# A nanobody against a GntR family regulator

The target is a GntR family transcriptional regulator from Micromonospora, possibly a single domain of it. The site is mainly helical, with neighbouring loop and strand residues.

Target sequence: MPTAPAPYKVIANDFAAKIKSGELKPGDKLPSTSQIADMYNVSVGTAYRAMSLLHDRELITGQPGRGTFVADRTAE

Starting nanobody: QVQLAETGGGLVQPGGARTLSCAASESVSSMALMGWYRQAPGKPRELVAEILRSGKANYGDSLKGRFTISRDNAANTVNLQMNNLAPEDTALYYCNAMVEPRGRNYEYWGQGTQVTVSS

Computed backbone of the complex, before any changes:
């Protein structure tokens, strides 16, 4: 039986690839969690879990009240 | 650290109704997202309902308007009203919360409360 990766991991990997390739540049603002949920047709909770993985990888940073941004320096 | 406690589970007859409550150790009005999930034996955990800070609610596809999520700021709970329950609704129901204290989200889960619908 094939095992599909969890949707939040797929979403996180998609964004990570865009950051690594330079399509999303340091300082660029990411869509909101609600917008990400709509883009991928997933729950808002799934979008939050994807963002959590990107935070853990230090690829994004949050600015309270202003949103989520590509981190200035990629650690991984 | 947020602690979540579910109540309201138990045995219910088909067609019955039940309200689950999730009490939180911090203000529910400050959560970015709160929700209810369920997991039946042998099945993956699935979204039942979620409610954003704004009060907007979303529901799992299979629930056909039978379930309603609400936030009660005075009681500091997030509640799930379940109507017209059927055996397929038998599951362990979990409360979930997302908080964003410094621009980064953190996720918390309750221990779950069992709802059993039996003929």
């Amino acid at each position: 039986m094939p095992t599909a990766p969890a949707p939040y991991k797929v979403i996180a990997n998609d964004f990570a690839a865009k950051i690594k390739s330079g399509e999303l540049k340091p300082g660029d603002k990411l869509p909101s969690t609600s917008q990400i949920a709509d883009m991928y047709n997933v729950s808002v909770g799934t979008a939050y879990r994807a963002m959590s993985l990107l935070h853990d990888r230090e690829l994004i940073t949050g600015q309270p009240g202003r949103g989520t941004f590509v981190a200035d320096r990629t650690a991984e | 650290q947020v602690q979540l406690a579910e109540t309201g589970g138990g045995l219910v007859q088909p067609g019955g109704a039940r309200t689950l409550s999730c009490a939180a150790s911090e203000s529910v009005s400050s959560m970015a997202l709160m929700g209810w999930y369920r997991q039946a034996p042998g099945k993956p955990r699935e979204l039942v309902a979620e409610i954003l800070r704004s009060g907007k609610a979303n529901y799992g596809d299979s629930l056909k308007g039978r379930f309603t999520i609400s936030r009660d700021n005075a009681a500091n709970t997030v509640n799930l009203q379940m109507n017209n329950l059927a055996p397929e609704d038998t599951a362990l129901y979990y409360c979930n919360a997302m908080v964003e204290p410094r621009g980064r989200n953190y996720e918390y889960w309750g221990q779950g409360t069992q709802v059993t619908v039996s003929s």

Numbering is sequential along each chain and follows no antibody scheme. All structures and outcomes here are computed predictions, not laboratory measurements. Every replacement is made in the nanobody, beginning with the starting design as the running best.

## The three CDR loops

The variant changing alanine 32 to valine, glutamate 50 to aspartate and glutamate 107 to tyrosine is predicted to bind far worse than the running best. It has no reliable pose. Originally Ala32 rests on target Tyr48, Glu50 hydrogen-bonds to the backbone of target Val44 and Gly45, and Glu107 forms a salt bridge with target Arg49. Tyrosine cannot supply that charge, though any of the replacements could be responsible.

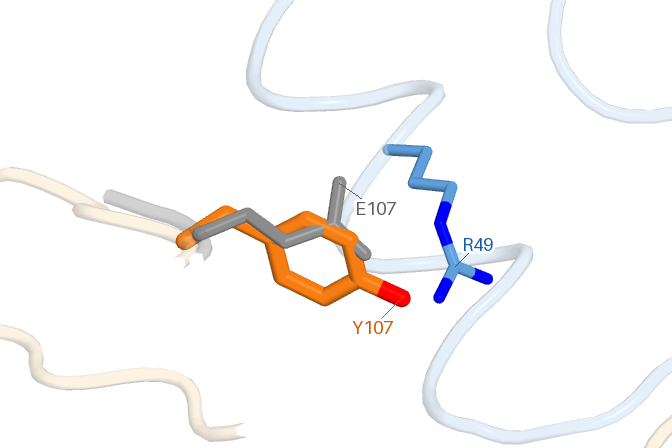
Glutamate 107 to tyrosine near target Arg49, with the old side chain gray, the new one orange and target residues blue. The close-ups each come from a single predicted structure, whose polar contacts are dashed; only those that persist from model to model count as bonds in the text.

Bearing leucine 33 to phenylalanine and valine 99 to threonine, the binder is expected to bind much less strongly. Leu33 lies against target Val44 and Tyr48, while Val99 has no steady contact. The pose becomes uncertain, perhaps because an aromatic ring crowds the leucine's space.

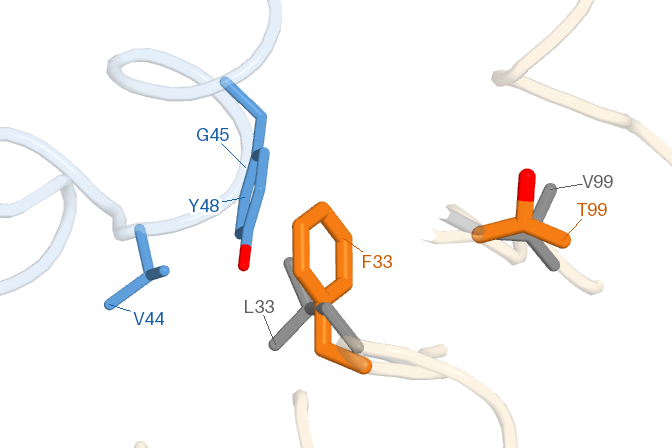
Leucine 33 to phenylalanine and valine 99 to threonine, with target Val44, Gly45 and Tyr48.

With alanine 57 to isoleucine and asparagine 105 to proline, predicted binding is improved. Position 57 makes no steady contact either way. Asn105 touches target Tyr48 and hydrogen-bonds to its backbone; proline gives up that bond but packs against target Tyr48, Met51, Ser52 and His55. This broader fit is the likelier cause, and both replacements are carried forward.

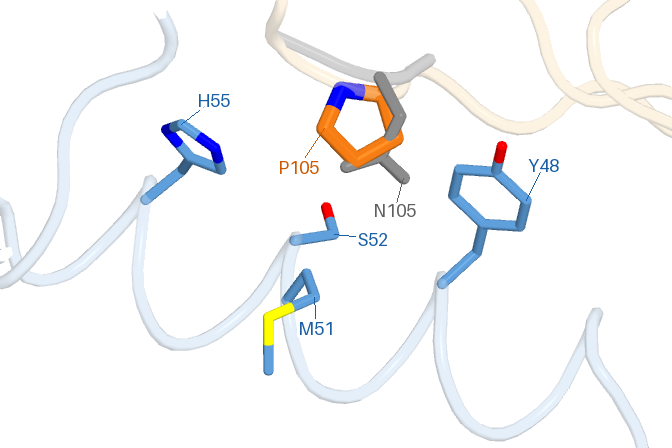
Asparagine 105 to proline, with target Tyr48, Met51, Ser52 and His55.

## Along the target helix

The glutamate 50 to tyrosine variant is computed to bind far worse than the running best. No dependable pose emerges. Glu50's carboxylate is well suited to accept hydrogen bonds from backbone amides at target Val44 and Gly45, an arrangement that a bulky, neutral ring probably cannot reproduce.

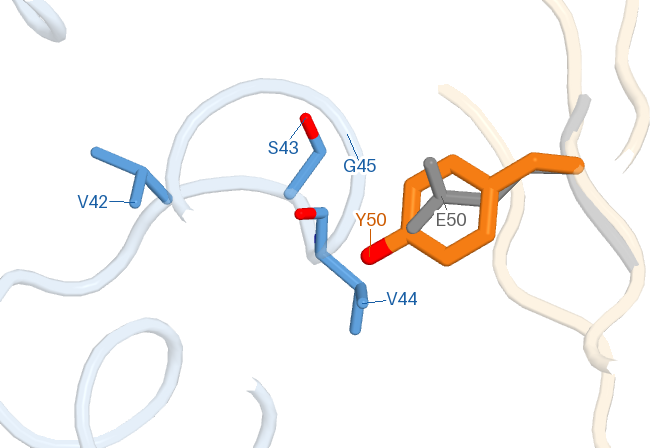
Glutamate 50 to tyrosine, with target Val42, Ser43, Val44 and Gly45.

Carrying glutamate 50 to phenylalanine, methionine 98 to phenylalanine and glycine 103 to asparagine, the binder is predicted to bind much more weakly. Its placement is unresolved. Phenylalanine cannot make Glu50's hydrogen bonds, and a rigid ring may fit poorly where flexible Met98 meets target Gly45, Tyr48 and Arg49. Gly103 only grazes the target. These effects cannot be separated.

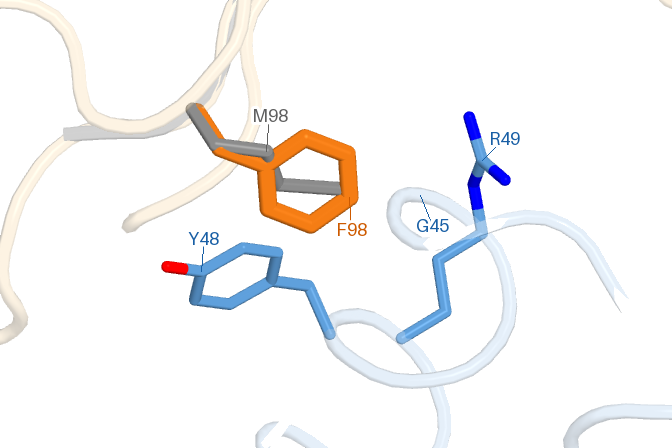
Methionine 98 to phenylalanine, with target Gly45, Tyr48 and Arg49.

For proline 105 to glutamine, modelled binding is severely impaired. The proline's fit from target Tyr48 to His55 gives way to an uncertain pose. A long, flexible polar chain presumably replaces neither the compact ring nor its restraint on the loop.

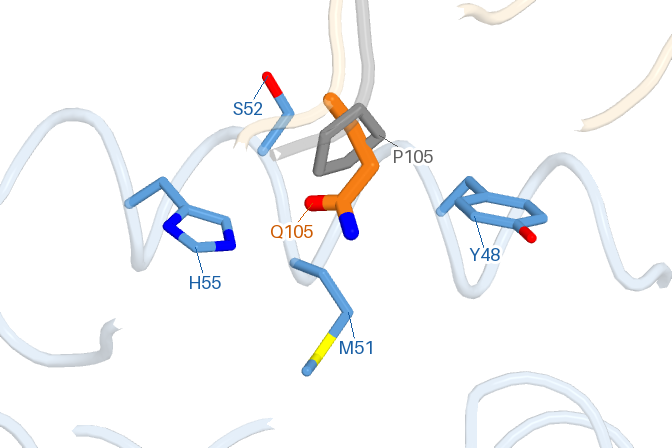
Proline 105 to glutamine, with target Tyr48, Met51, Ser52 and His55.

## Around target Val44 and Tyr48

The variant with leucine 52 to isoleucine, asparagine 58 to leucine and methionine 98 to isoleucine is predicted to bind better than the running best. Position 52 stays on target Val44. Asn58 merely brushes that valine, whereas Leu58 packs against target Ser43. Ile98 keeps target Tyr48 but drops methionine's contacts with Gly45 and Arg49. Branched hydrophobic side chains may fit more snugly here, though none earns individual credit. All three are kept.

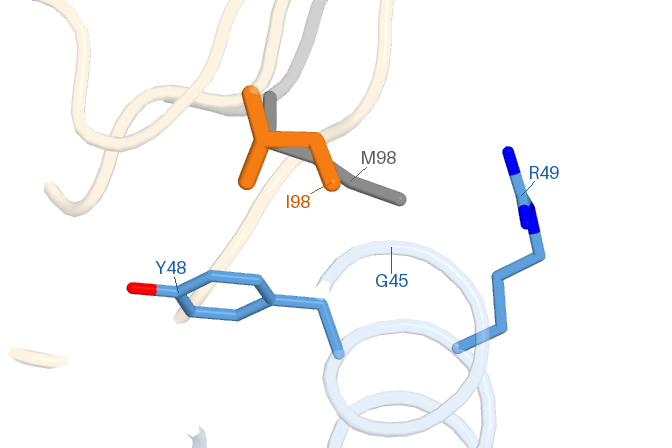
Methionine 98 to isoleucine, with target Gly45, Tyr48 and Arg49.

Bearing leucine 33 to valine and glutamate 100 to tyrosine, the binder is expected to bind far less strongly. Val33 retains leucine's partners, target Val44 and Tyr48. Glu100 both packs against and hydrogen-bonds to target Tyr48, but Tyr100 bonds to target Thr68 instead. Leaving Tyr48 may be the cost, despite new contacts from Ile98 to target Gly45 and from Gly103 to target His55.

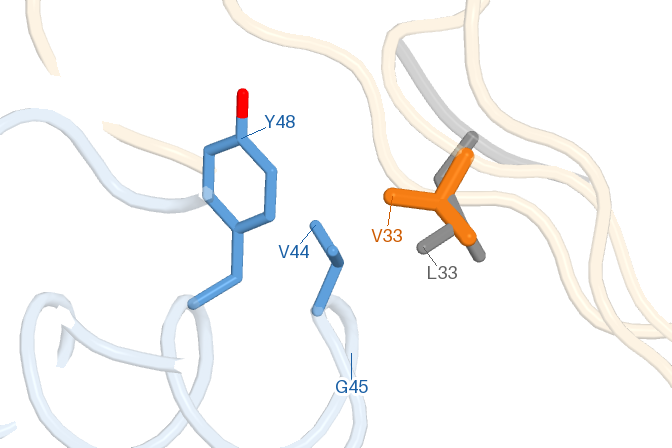
Leucine 33 to valine, with target Val44, Gly45 and Tyr48.

With arginine 53 to lysine, predicted binding is essentially unchanged. Neither side chain steadily touches the target, and the positive charge is conserved. The running best keeps arginine.

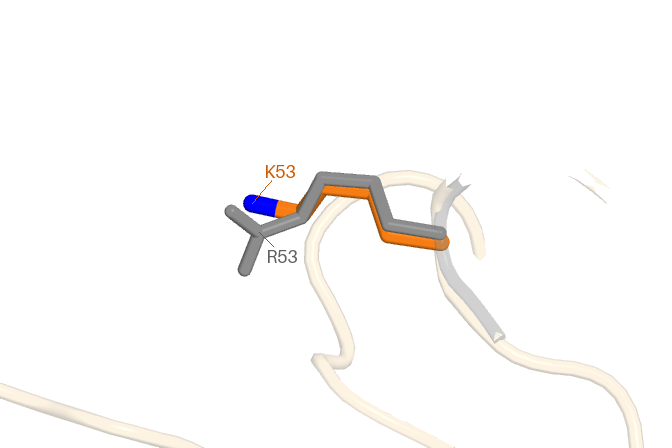
Arginine 53 to lysine, with no target residue close enough to draw.

The isoleucine 52 to phenylalanine variant is computed to bind far worse than the running best. No trustworthy pose remains. Leucine and isoleucine both sit against target Val44, so this spot seems to take an aliphatic chain more readily than a broad ring.

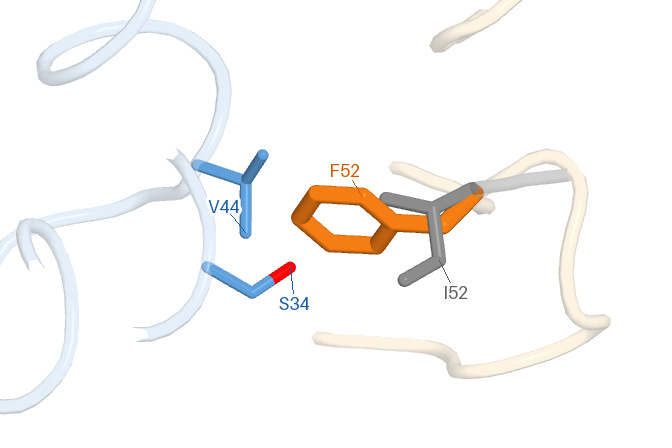
Isoleucine 52 to phenylalanine, with target Ser34 and Val44.

## The charged contacts and their neighbours

Carrying arginine 102 to tyrosine, arginine 104 to threonine and glutamate 107 to arginine, the binder is predicted to bind much more weakly. It finds no settled position. Arg102 only skims target Gly62 and Pro64, but Arg104 pairs with target Asp56 and Glu107 with target Arg49. Neither salt bridge can survive these replacements, and Arg107 would face a like charge.

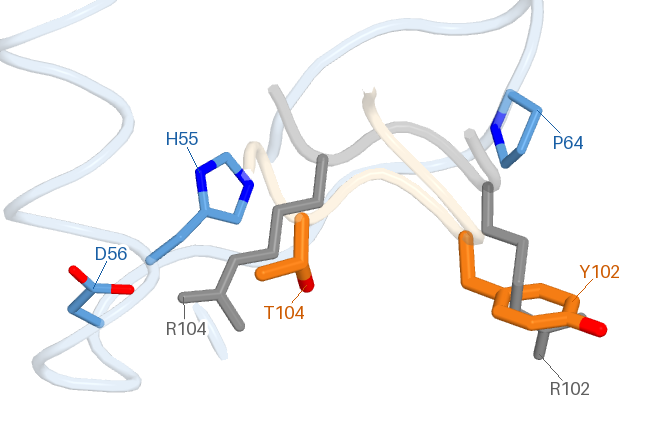
Arginine 104 to threonine and arginine 102 to tyrosine, with target His55, Asp56 and Pro64.

With glutamate 50 to aspartate, arginine 102 to lysine and glycine 103 to serine, modelled binding is greatly impaired. The pose is unreliable. Aspartate keeps the charge but may be too short to reach the target backbone at Val44 and Gly45. Arg102 and Gly103 hardly meet the target, although losing glycine could also distort the loop.

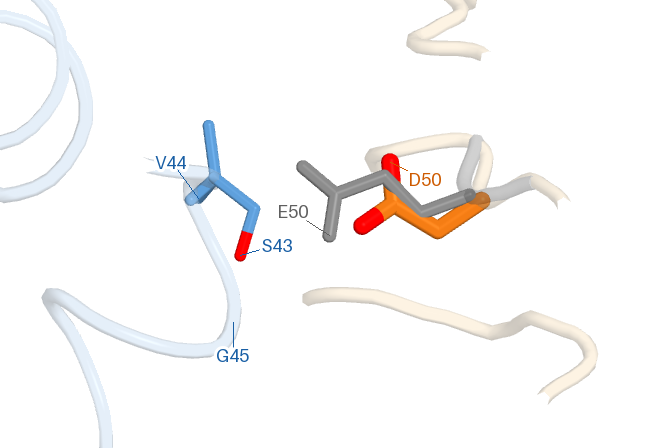
Glutamate 50 to aspartate, with target Ser43, Val44 and Gly45.

The arginine 104 to leucine variant is predicted to bind far worse than the running best. It cannot be placed with confidence. Arg104 lies against target His55 while pairing with Asp56. Leucine offers only hydrophobic surface, which suggests that arginine's reach and charge matter.

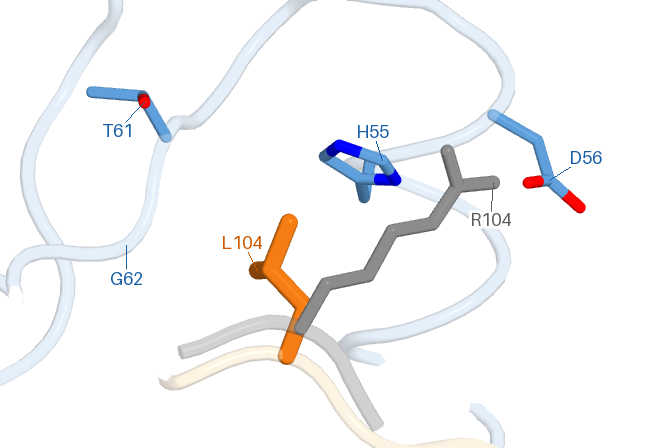
Arginine 104 to leucine, with target His55, Asp56, Thr61 and Gly62.

Bearing leucine 33 to phenylalanine, leucine 58 to glutamate and asparagine 96 to isoleucine, the binder is expected to bind far less strongly. No clear pose forms. Phe33 may again crowd target Val44 and Tyr48, but it is never tested alone. The variant also puts a charge where Leu58 meets target Ser43 and removes a polar group at the edge of target Arg49.

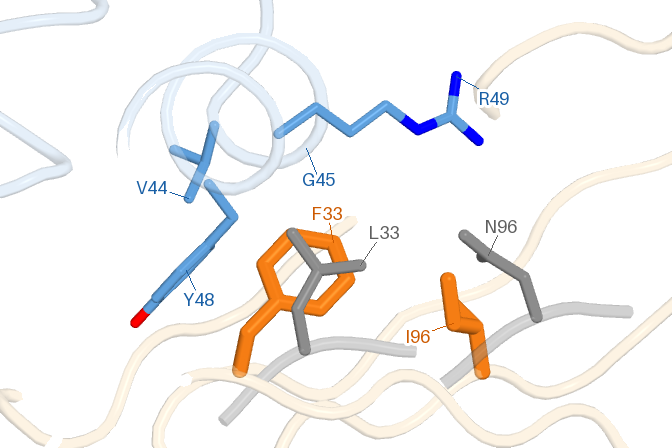
Leucine 33 to phenylalanine and asparagine 96 to isoleucine, with target Val44, Gly45, Tyr48 and Arg49.

## The CDR3 loop and adjoining CDR1

For proline 105 to alanine, predicted binding is sharply impaired. In the running best, proline touches target Tyr48, Ser52 and His55, while alanine reaches only Tyr48. Being small and nonpolar is apparently not enough without the ring.

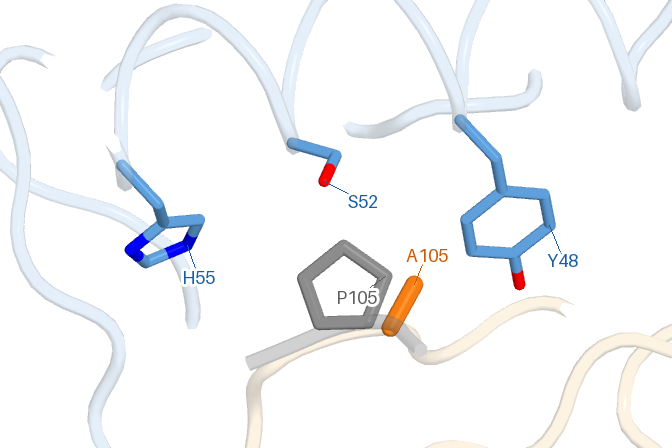
Proline 105 to alanine, with target Tyr48, Ser52 and His55.

The variant changing arginine 104, proline 105 and glutamate 107 each to asparagine is computed to bind far worse than the running best. Its pose is undetermined. Neutral amides cannot form the salt bridges to target Asp56 and Arg49, and the proline ring goes too, so several causes are plausible.

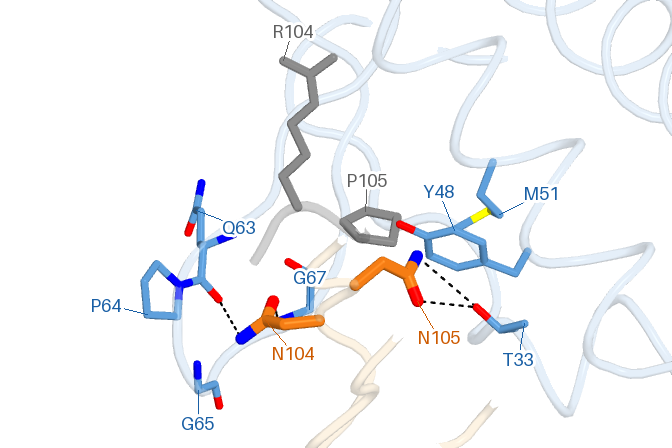
Proline 105 to asparagine and arginine 104 to asparagine, with nearby target residues including Tyr48, Met51 and Pro64.

Bearing proline 101 to alanine, the binder is predicted to bind more strongly. Neither residue steadily contacts the target. However, Arg104 gains hydrogen bonds to the side chain and backbone of target Ser52, while Pro105 loses touch with target His55. Freeing the backbone probably lets the loop settle differently. The replacement is kept.

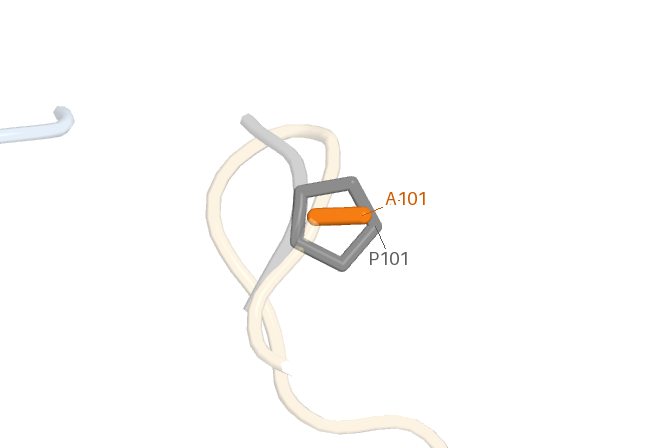
Proline 101 to alanine, with no target residue near enough to draw.

With alanine 32 to isoleucine, modelled binding is greatly impaired. Both residues touch target Tyr48, but Glu100 now loses its hydrogen bond and packing with that ring. The added bulk seems to disrupt a neighbour's interaction.

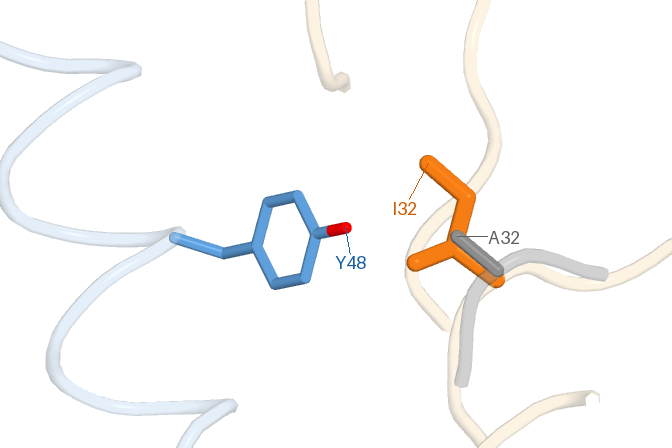
Alanine 32 to isoleucine, with target Tyr48.

## The interface as a whole

The best design overall carries Ile52, Ile57, Leu58, Ile98, Ala101 and Pro105. It is predicted to bind far better than the start, with a confidently modelled interface.

Final nanobody: QVQLAETGGGLVQPGGARTLSCAASESVSSMALMGWYRQAPGKPRELVAEIIRSGKILYGDSLKGRFTISRDNAANTVNLQMNNLAPEDTALYYCNAIVEARGRPYEYWGQGTQVTVSS

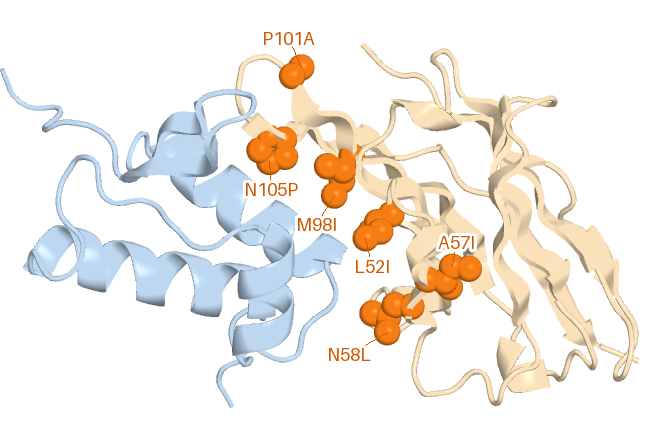
The final complex, with the target pale blue, the binder pale orange and side chains that differ from the start as orange spheres.

The predictions favor a close fit around target Tyr48, made by a small Ala32, an aliphatic Ile98, a hydrogen-bonding Glu100 and the Pro105 ring. Beside it, binder Leu33 and Ile52 cover target Val44, and Leu58 meets target Ser43.

Polar partners flank this core. Binder Glu50 reaches the target backbone at Val44 and Gly45, Glu107 and framework Tyr37 engage target Arg49, and Arg104 spans target Ser52, His55 and Asp56. The evidence for Glu107 comes only from combined replacements, and Tyr37 is never varied.

In the binder, the predictions favor alanine over proline at 101 and argue against extra bulk at 32, aromatic rings at 50 and 52, and giving up Arg104 or Pro105. Less certainly, they also discourage phenylalanine at 33, a shorter acid at 50, and loss of the glutamates at 100 and 107.